The surface covered by the binder, on the methylated-DNA-protein-cysteine methyltransferase of Geomicrobium, consisted mainly of a helix and the loops beside it. The helix presented aliphatic side chains among acidic and amide groups, while the loops mixed hydrophobic, polar and basic residues. The binder was a 75-residue minibinder. All structures and effects on binding described here were computed, and none was tested by experiment.

Target sequence: MSNFYEEVYALTKQIPPGSVATYGLIARWLGNPRGARAVGWALQRTPHGARIPAHRVVRRDGTLAADHVFGGSDIQKELLENEGVPFTGNDRIDMNKAVWSGPVTDRFDA

Starting binder sequence: PSEVRPSKAFRELRRKDPALYKALRQVGETELVLRGFDAVVDAKERGDKEGVRAALKEVKKRDTNLAVLLRRLVR

Here is the predicted structure of the unmutated complex.
Amino acid sequence: MSNFYEEVYALTKQIPPGSVATYGLIARWLGNPRGARAVGWALQRTPHGARIPAHRVVRRDGTLAADHVFGGSDIQKELLENEGVPFTGNDRIDMNKAVWSGPVTDRFDA
Amino acid sequence: PSEVRPSKAFRELRRKDPALYKALRQVGETELVLRGFDAVVDAKERGDKEGVRAALKEVKKRDTNLAVLLRRLVR
């Protein structure tokens, strides 16, 4: 039995180190294309100790601005840099290079 | 596995740097977080720069993201 929050967490766990996804992409991959805000709410509420890589979920334009989801934007940047995520400058991710291609099971809607 | 409890310094981190506290609790395995935190803080309080490097190096062997976070304690 899964609810939307659990689906967000399970998909987020699949994002490999060195890649990112956007809130909107996660929402679309889960069949809820208007649900980017709800994805953000779910990621703000990740259980402690669940080791969900919420830092790998970012805004569509690659900015990390004051994000209530994960510990602040400078910590998020350091973790992403440690994982090899490329930045173009001013805390902006090079989205052309960093965006994850999606879940590995053939099709997103699987 | 040893029983590990949060030190006074770790409990105080929640007030002093809530962003780092939250990140440590979410990123790392609990035992490594608590032992690594205490090792770094203890070495820092002694002024032992080599001890800080050694503690961070031991953490890095097991969790590079956690080592990145703990390094913020010595900036």

In the starting model, Ala19 of binder helix 2 rested on target Gly71, Leu20 and Ala23 lay against target Ile75, and Gln26 met target Phe70 and hydrogen-bonded to Thr46. In binder helix 5, Thr64 hydrogen-bonded to target Asn82, and Asn65 to target Asn82 and Glu83. Binder Val68 and Leu69 supplied nonpolar contacts, and Arg72 and Arg75 formed salt bridges with target Glu78. Each round altered the best design so far, and changes were carried forward only if they improved on it.

The N65Q/L69Y change of round 1 seemed to hurt predicted binding severely. Both original residues had lain against target Leu79, with Asn65 also supplying its hydrogen bonds. The variant could not be placed reliably on the target. A longer amide and a bulky ring may have crowded the facing helices, but their effects could not be separated.

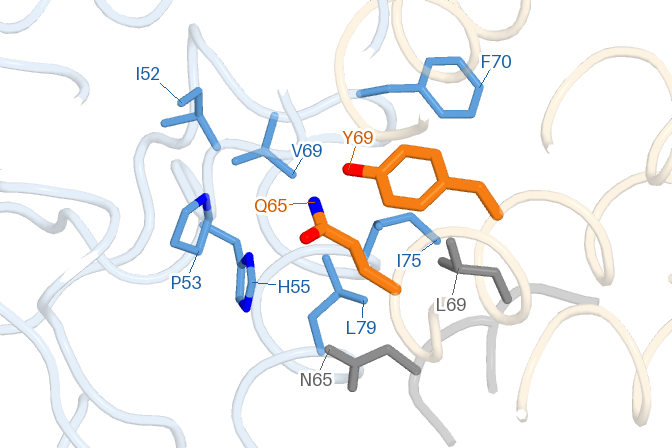
N65Q/L69Y near target His55, Phe70, Ile75 and Leu79, with old side chains in gray, new ones in orange and target residues in blue. Dashes in these pictures mark polar contacts in a single prediction; some don't hold up in repeat predictions, and the text doesn't count them.

In round 2, the computed consequence of A23D/R75K for complex formation was a large loss. No dependable binding arrangement emerged. Aspartate put a charge where binder Ala23 had met hydrophobic target Ile75, a plausible penalty, although lysine may also have failed to reproduce the salt bridge from binder Arg75 to target Glu78.

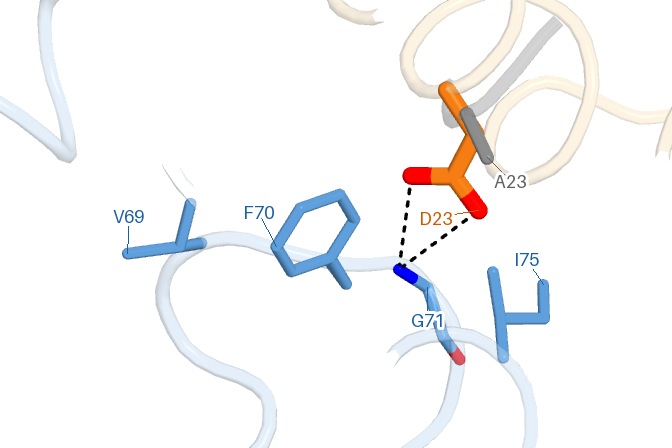
A23D beside target Val69, Phe70, Gly71 and Ile75.

Modelling placed Q26M/R72Q, in round 3, far below the best design so far. The variant's position on the target was uncertain. Methionine lacked the amide with which binder Gln26 could bond to target Thr46, and glutamine lacked the charge that had paired binder Arg72 with target Glu78, so either could have contributed.

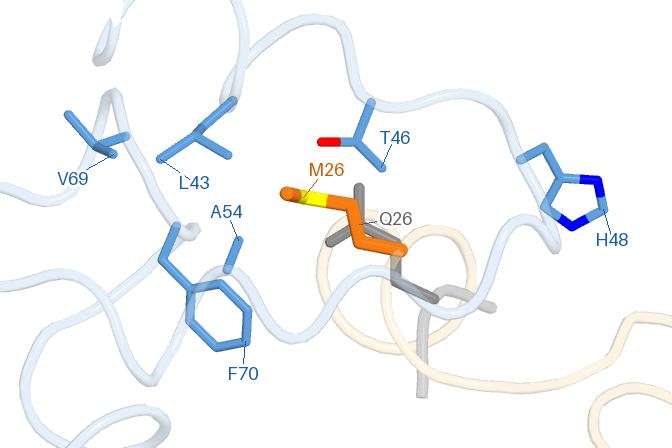
Q26M among target Thr46, His48, Val69 and Phe70.

With R72N in place in round 4, binding was predicted to be much weaker. Binder Arg72 had lain along target Ile75 while pairing with Glu78, whereas asparagine offered only a hydrogen bond to Glu78. This isolated change suggested that a short, neutral side chain could not replace the combination of positive charge and a long aliphatic stem.

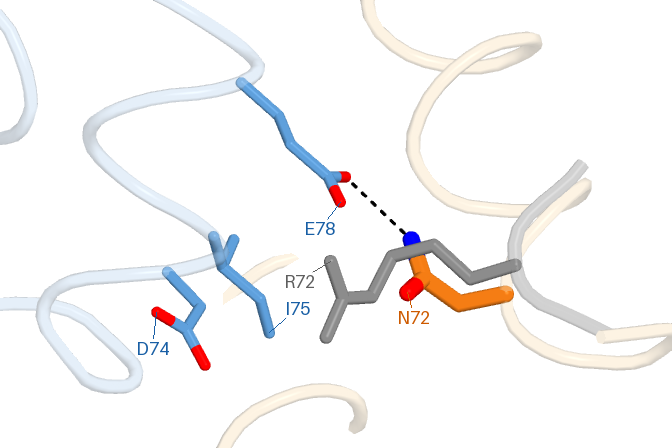
R72N facing target Asp74, Ile75 and Glu78.

The L69V/R72A change of round 5 appeared to weaken modelled binding. Valine preserved the contact of binder Leu69 with target Leu79, but alanine kept no persistent contact in place of the arginine's. Losing the salt bridge was again a likely cost, though the contacts did not explain why this pair suffered less than R72N.

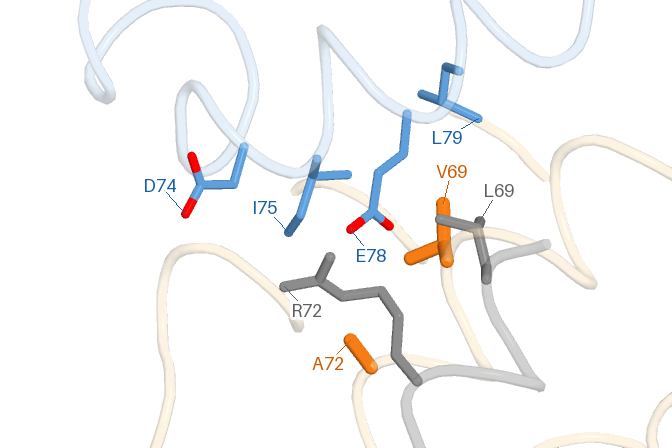
L69V/R72A opposite target Asp74, Ile75, Glu78 and Leu79.

For K22E/T64S in round 6, the predicted result was a gain in binding, and both changes were carried forward. Binder Lys22, in helix 2, had only grazed target Gln44, His68 and Val69, and glutamate made no lasting contact. Binder Ser64 retained the hydrogen bond to target Asn82. The contacts therefore offered no clear reason for the improvement, and neither change could be credited alone.

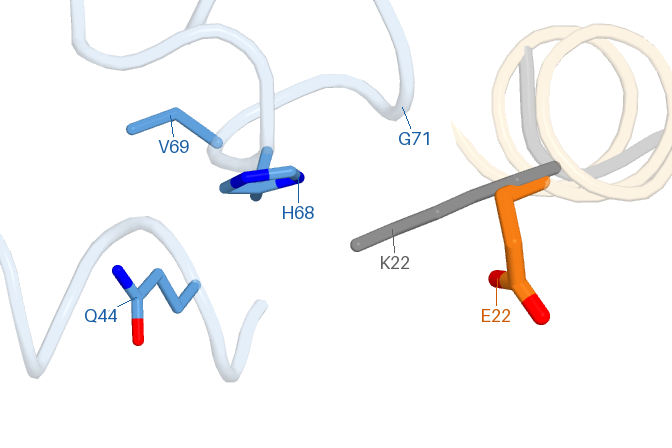
K22E near target Gln44, His68, Val69 and Gly71.

In round 7, the calculations put A19V/V27A below the best design so far. In binder helix 2, residue 19 exchanged its contact with target Gly71 for Phe70, while residue 27 lost Phe70 and merely brushed target Arg51. Binder Val68 additionally reached target Leu79. The new contacts apparently did not compensate for the packing that had been given up.

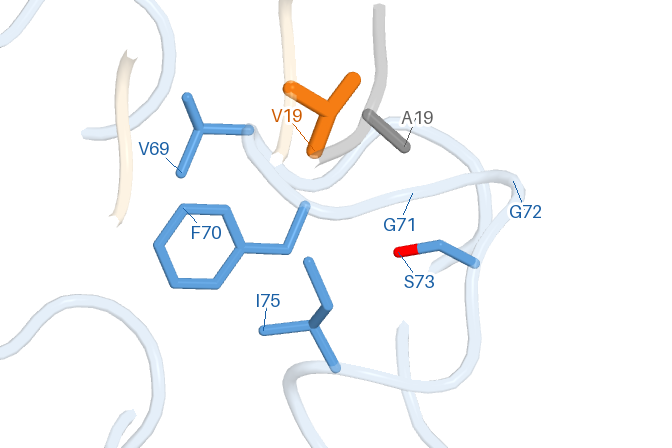
A19V beside target Val69, Phe70, Gly71 and Ile75.

With V68A, in round 8, computed binding was far weaker than for the best design so far. Binder Val68 had nestled against target Glu78 and Asn82, which alanine scarcely reached. A new backbone hydrogen bond between binder Ser64 and target Asn82 did not make up the difference. Valine's branched side chain probably filled space between the helices, since even polar residues offer carbon atoms to pack against.

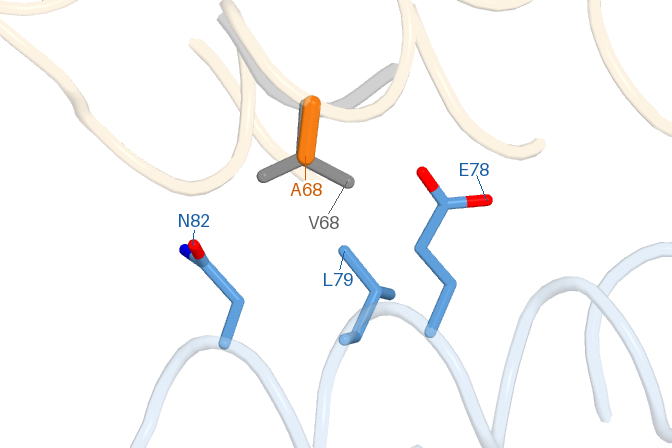
V68A opposite target Glu78, Leu79 and Asn82.

The N65L change of round 9 was predicted to hurt greatly. Binder Asn65 had touched target Leu79 and Glu83 and hydrogen-bonded to Asn82 and Glu83, whereas the variant yielded no trustworthy complex. Leucine is similar in size but has no side-chain donor or acceptor, which pointed to the polar bonds as the important feature of this position.

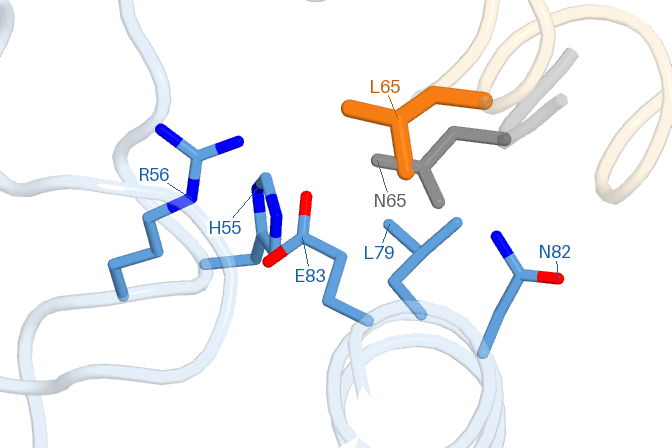
N65L among target His55, Arg56, Leu79, Asn82 and Glu83.

In round 10, the modelled effect of R25M on complex formation was a gain, and the change was retained. Binder Arg25, in helix 2, had both hydrogen-bonded to and leaned on target His48. Methionine gave up that bond but kept the packing and the backbone-to-backbone hydrogen bond with target Gly49, while binder Glu22 now bonded to His48. The histidine may have been better served by a nonpolar neighbour and an acidic partner than by arginine in both roles.

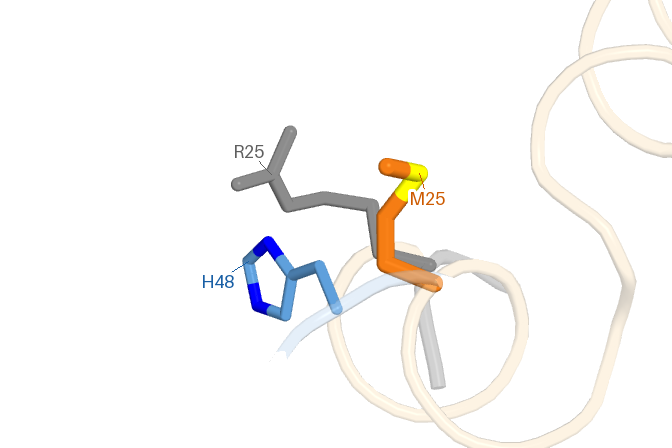
R25M next to target His48.

Prediction placed E22Y/R72L, in round 11, far beneath the best design so far. Neither new side chain held a stable contact. Binder residue 22 lost its bond to target His48, and residue 72 lost both its packing against target Ile75 and its salt bridges, which by then involved Asp74 as well as Glu78. This agreed with the earlier arginine replacements, although tyrosine may have shared the cost.

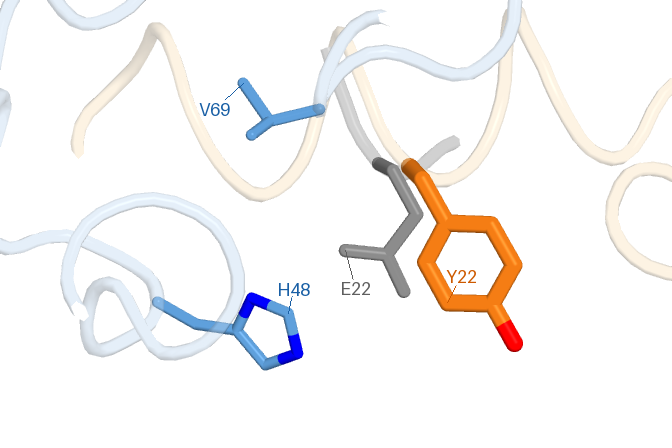
E22Y near target His48 and Val69.

With E22K/V68F in place in round 12, binding was expected to be much weaker. Binder Lys22 touched target Gly71 instead of bonding to His48. Binder Phe68 still met target Glu78 and Asn82, but the hydrogen bond from binder Ser64 to Asn82 disappeared. The larger ring may have wedged the helices apart, an effect that could not be separated from the charge reversal.

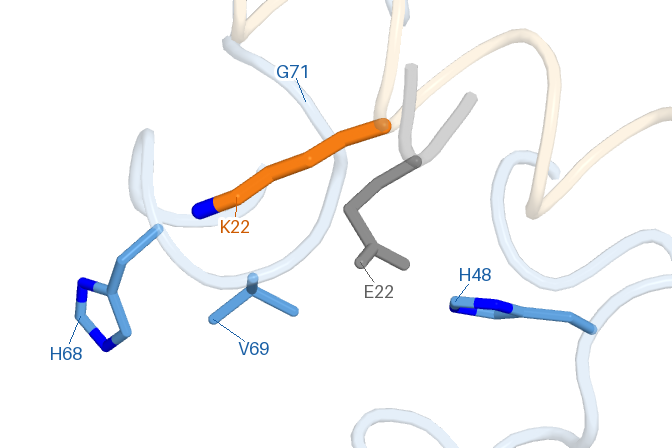
E22K with target His48, His68, Val69 and Gly71.

The N65H/V68N change of round 13 seemed to do substantial harm to predicted binding. The model gave no reliable placement from which to read new contacts. Histidine might not have reproduced the bonding geometry of binder Asn65 toward target Asn82 and Glu83, and asparagine substituted a polar group for the compact hydrocarbon of binder Val68.

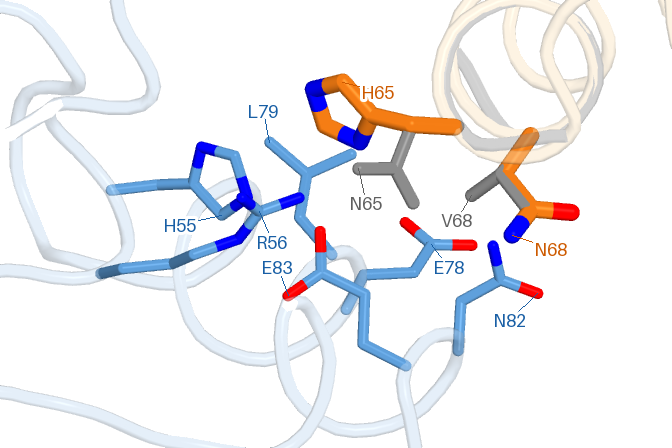
N65H/V68N, laid onto the earlier design's pose, near target Glu78, Leu79, Asn82 and Glu83.

For L20M/N65K in round 14, the computed consequence was a large loss of binding. The binder's position again remained unresolved. Binder Leu20 had been only lightly in touch with target Ile75 at this stage, so replacing the well-connected Asn65 with a long, charged side chain was the likelier cause, though this was not isolated.

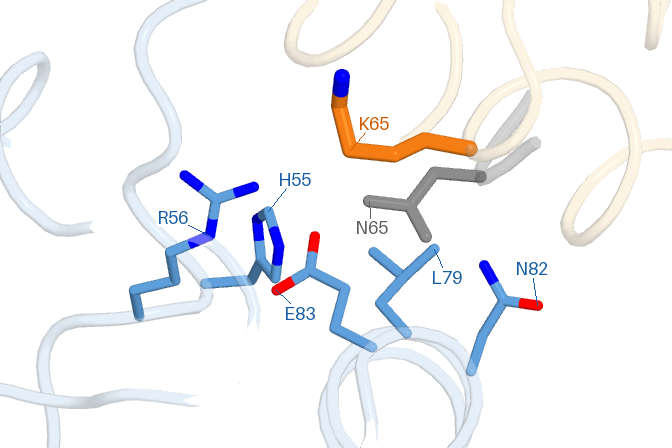
N65K beside target His55, Arg56, Leu79, Asn82 and Glu83.

In round 15, modelling ranked Q26I/G28T above the best design so far, and both changes were kept. Binder Gln26 had by then rested only on target Val69, whereas isoleucine lay against target Thr46, Val69 and Phe70. In the adjoining binder loop, Gly28 had hardly reached target Gly49 and Arg51, while threonine both packed against Arg51 and hydrogen-bonded to it. Binder Leu20 also settled back onto target Ile75. Fuller coverage of the hydrophobic patch and the new polar contact could each have helped.

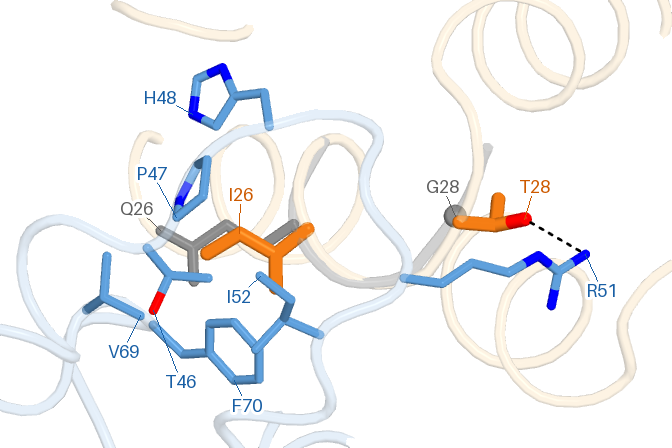
Q26I/G28T among target Thr46, His48, Arg51, Val69 and Phe70.

With E22Y/S64E, in round 16, predicted binding was far weaker than for the best design so far. Binder Glu22 and Ser64 had hydrogen-bonded to target His48 and Asn82, respectively, and the variant found no convincing fit. Both bonds may have been disrupted, and the new glutamate may also have been repelled by the acidic target helix.

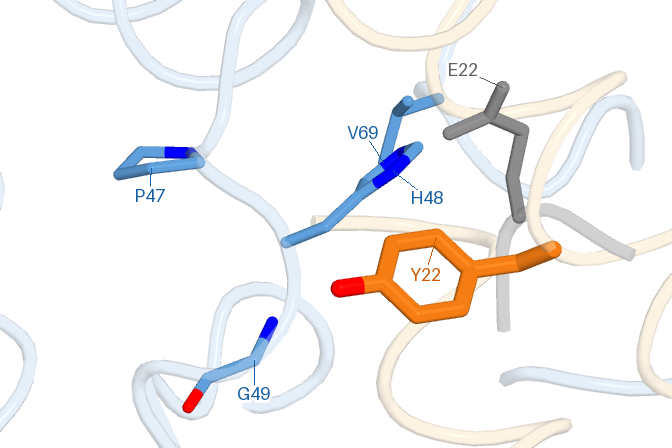
E22Y, laid onto the earlier design's pose, near target Pro47, His48, Gly49 and Val69.

The best design overall was that of round 15, carrying K22E/R25M/Q26I/G28T/T64S. It was predicted to bind far better than the starting design, and its interface was modelled with confidence.

Final binder sequence: PSEVRPSKAFRELRRKDPALYEALMIVTETELVLRGFDAVVDAKERGDKEGVRAALKEVKKRDSNLAVLLRRLVR

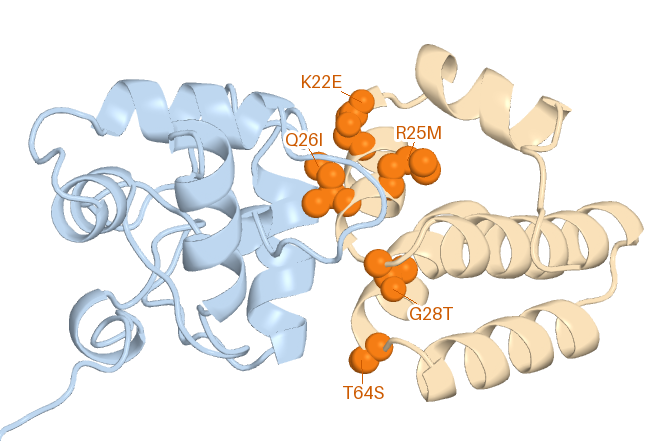
The whole final complex, with the target in pale blue, the binder in pale orange and side chains that differ from the start as orange spheres.

Against the target helix, the predictions favored a closely fitted set of side chains. Binder Arg72 supplied length and positive charge for target Asp74, Ile75 and Glu78, with binder Arg75 also pairing with Glu78. Binder Asn65 offered a short amide to target Asn82 and Glu83, beside a small hydroxyl residue at position 64. Medium-sized aliphatic residues at binder positions 68 and 69 covered target Glu78, Leu79 and Asn82. Every variant that replaced binder Asn65, Val68 or Arg72 fared worse, and at each of these positions a single change sufficed for a large predicted loss.

Toward the target loops, the predictions favored methionine at binder position 25 with glutamate at 22 around target His48. They also favored, as a pair, a branched hydrophobic residue at 26 against target Thr46, Val69 and Phe70, and threonine at 28 against target Arg51, which additionally formed salt bridges with binder Glu29 and Asp63. The clearest things to avoid in the binder were a short, neutral residue at 72, loss of the amide at 65 and shrinkage at 68. Less certainly, because they appeared only in paired changes, the predictions disfavored aromatic rings at 22, 68 or 69 and acidic residues at 23 or 64.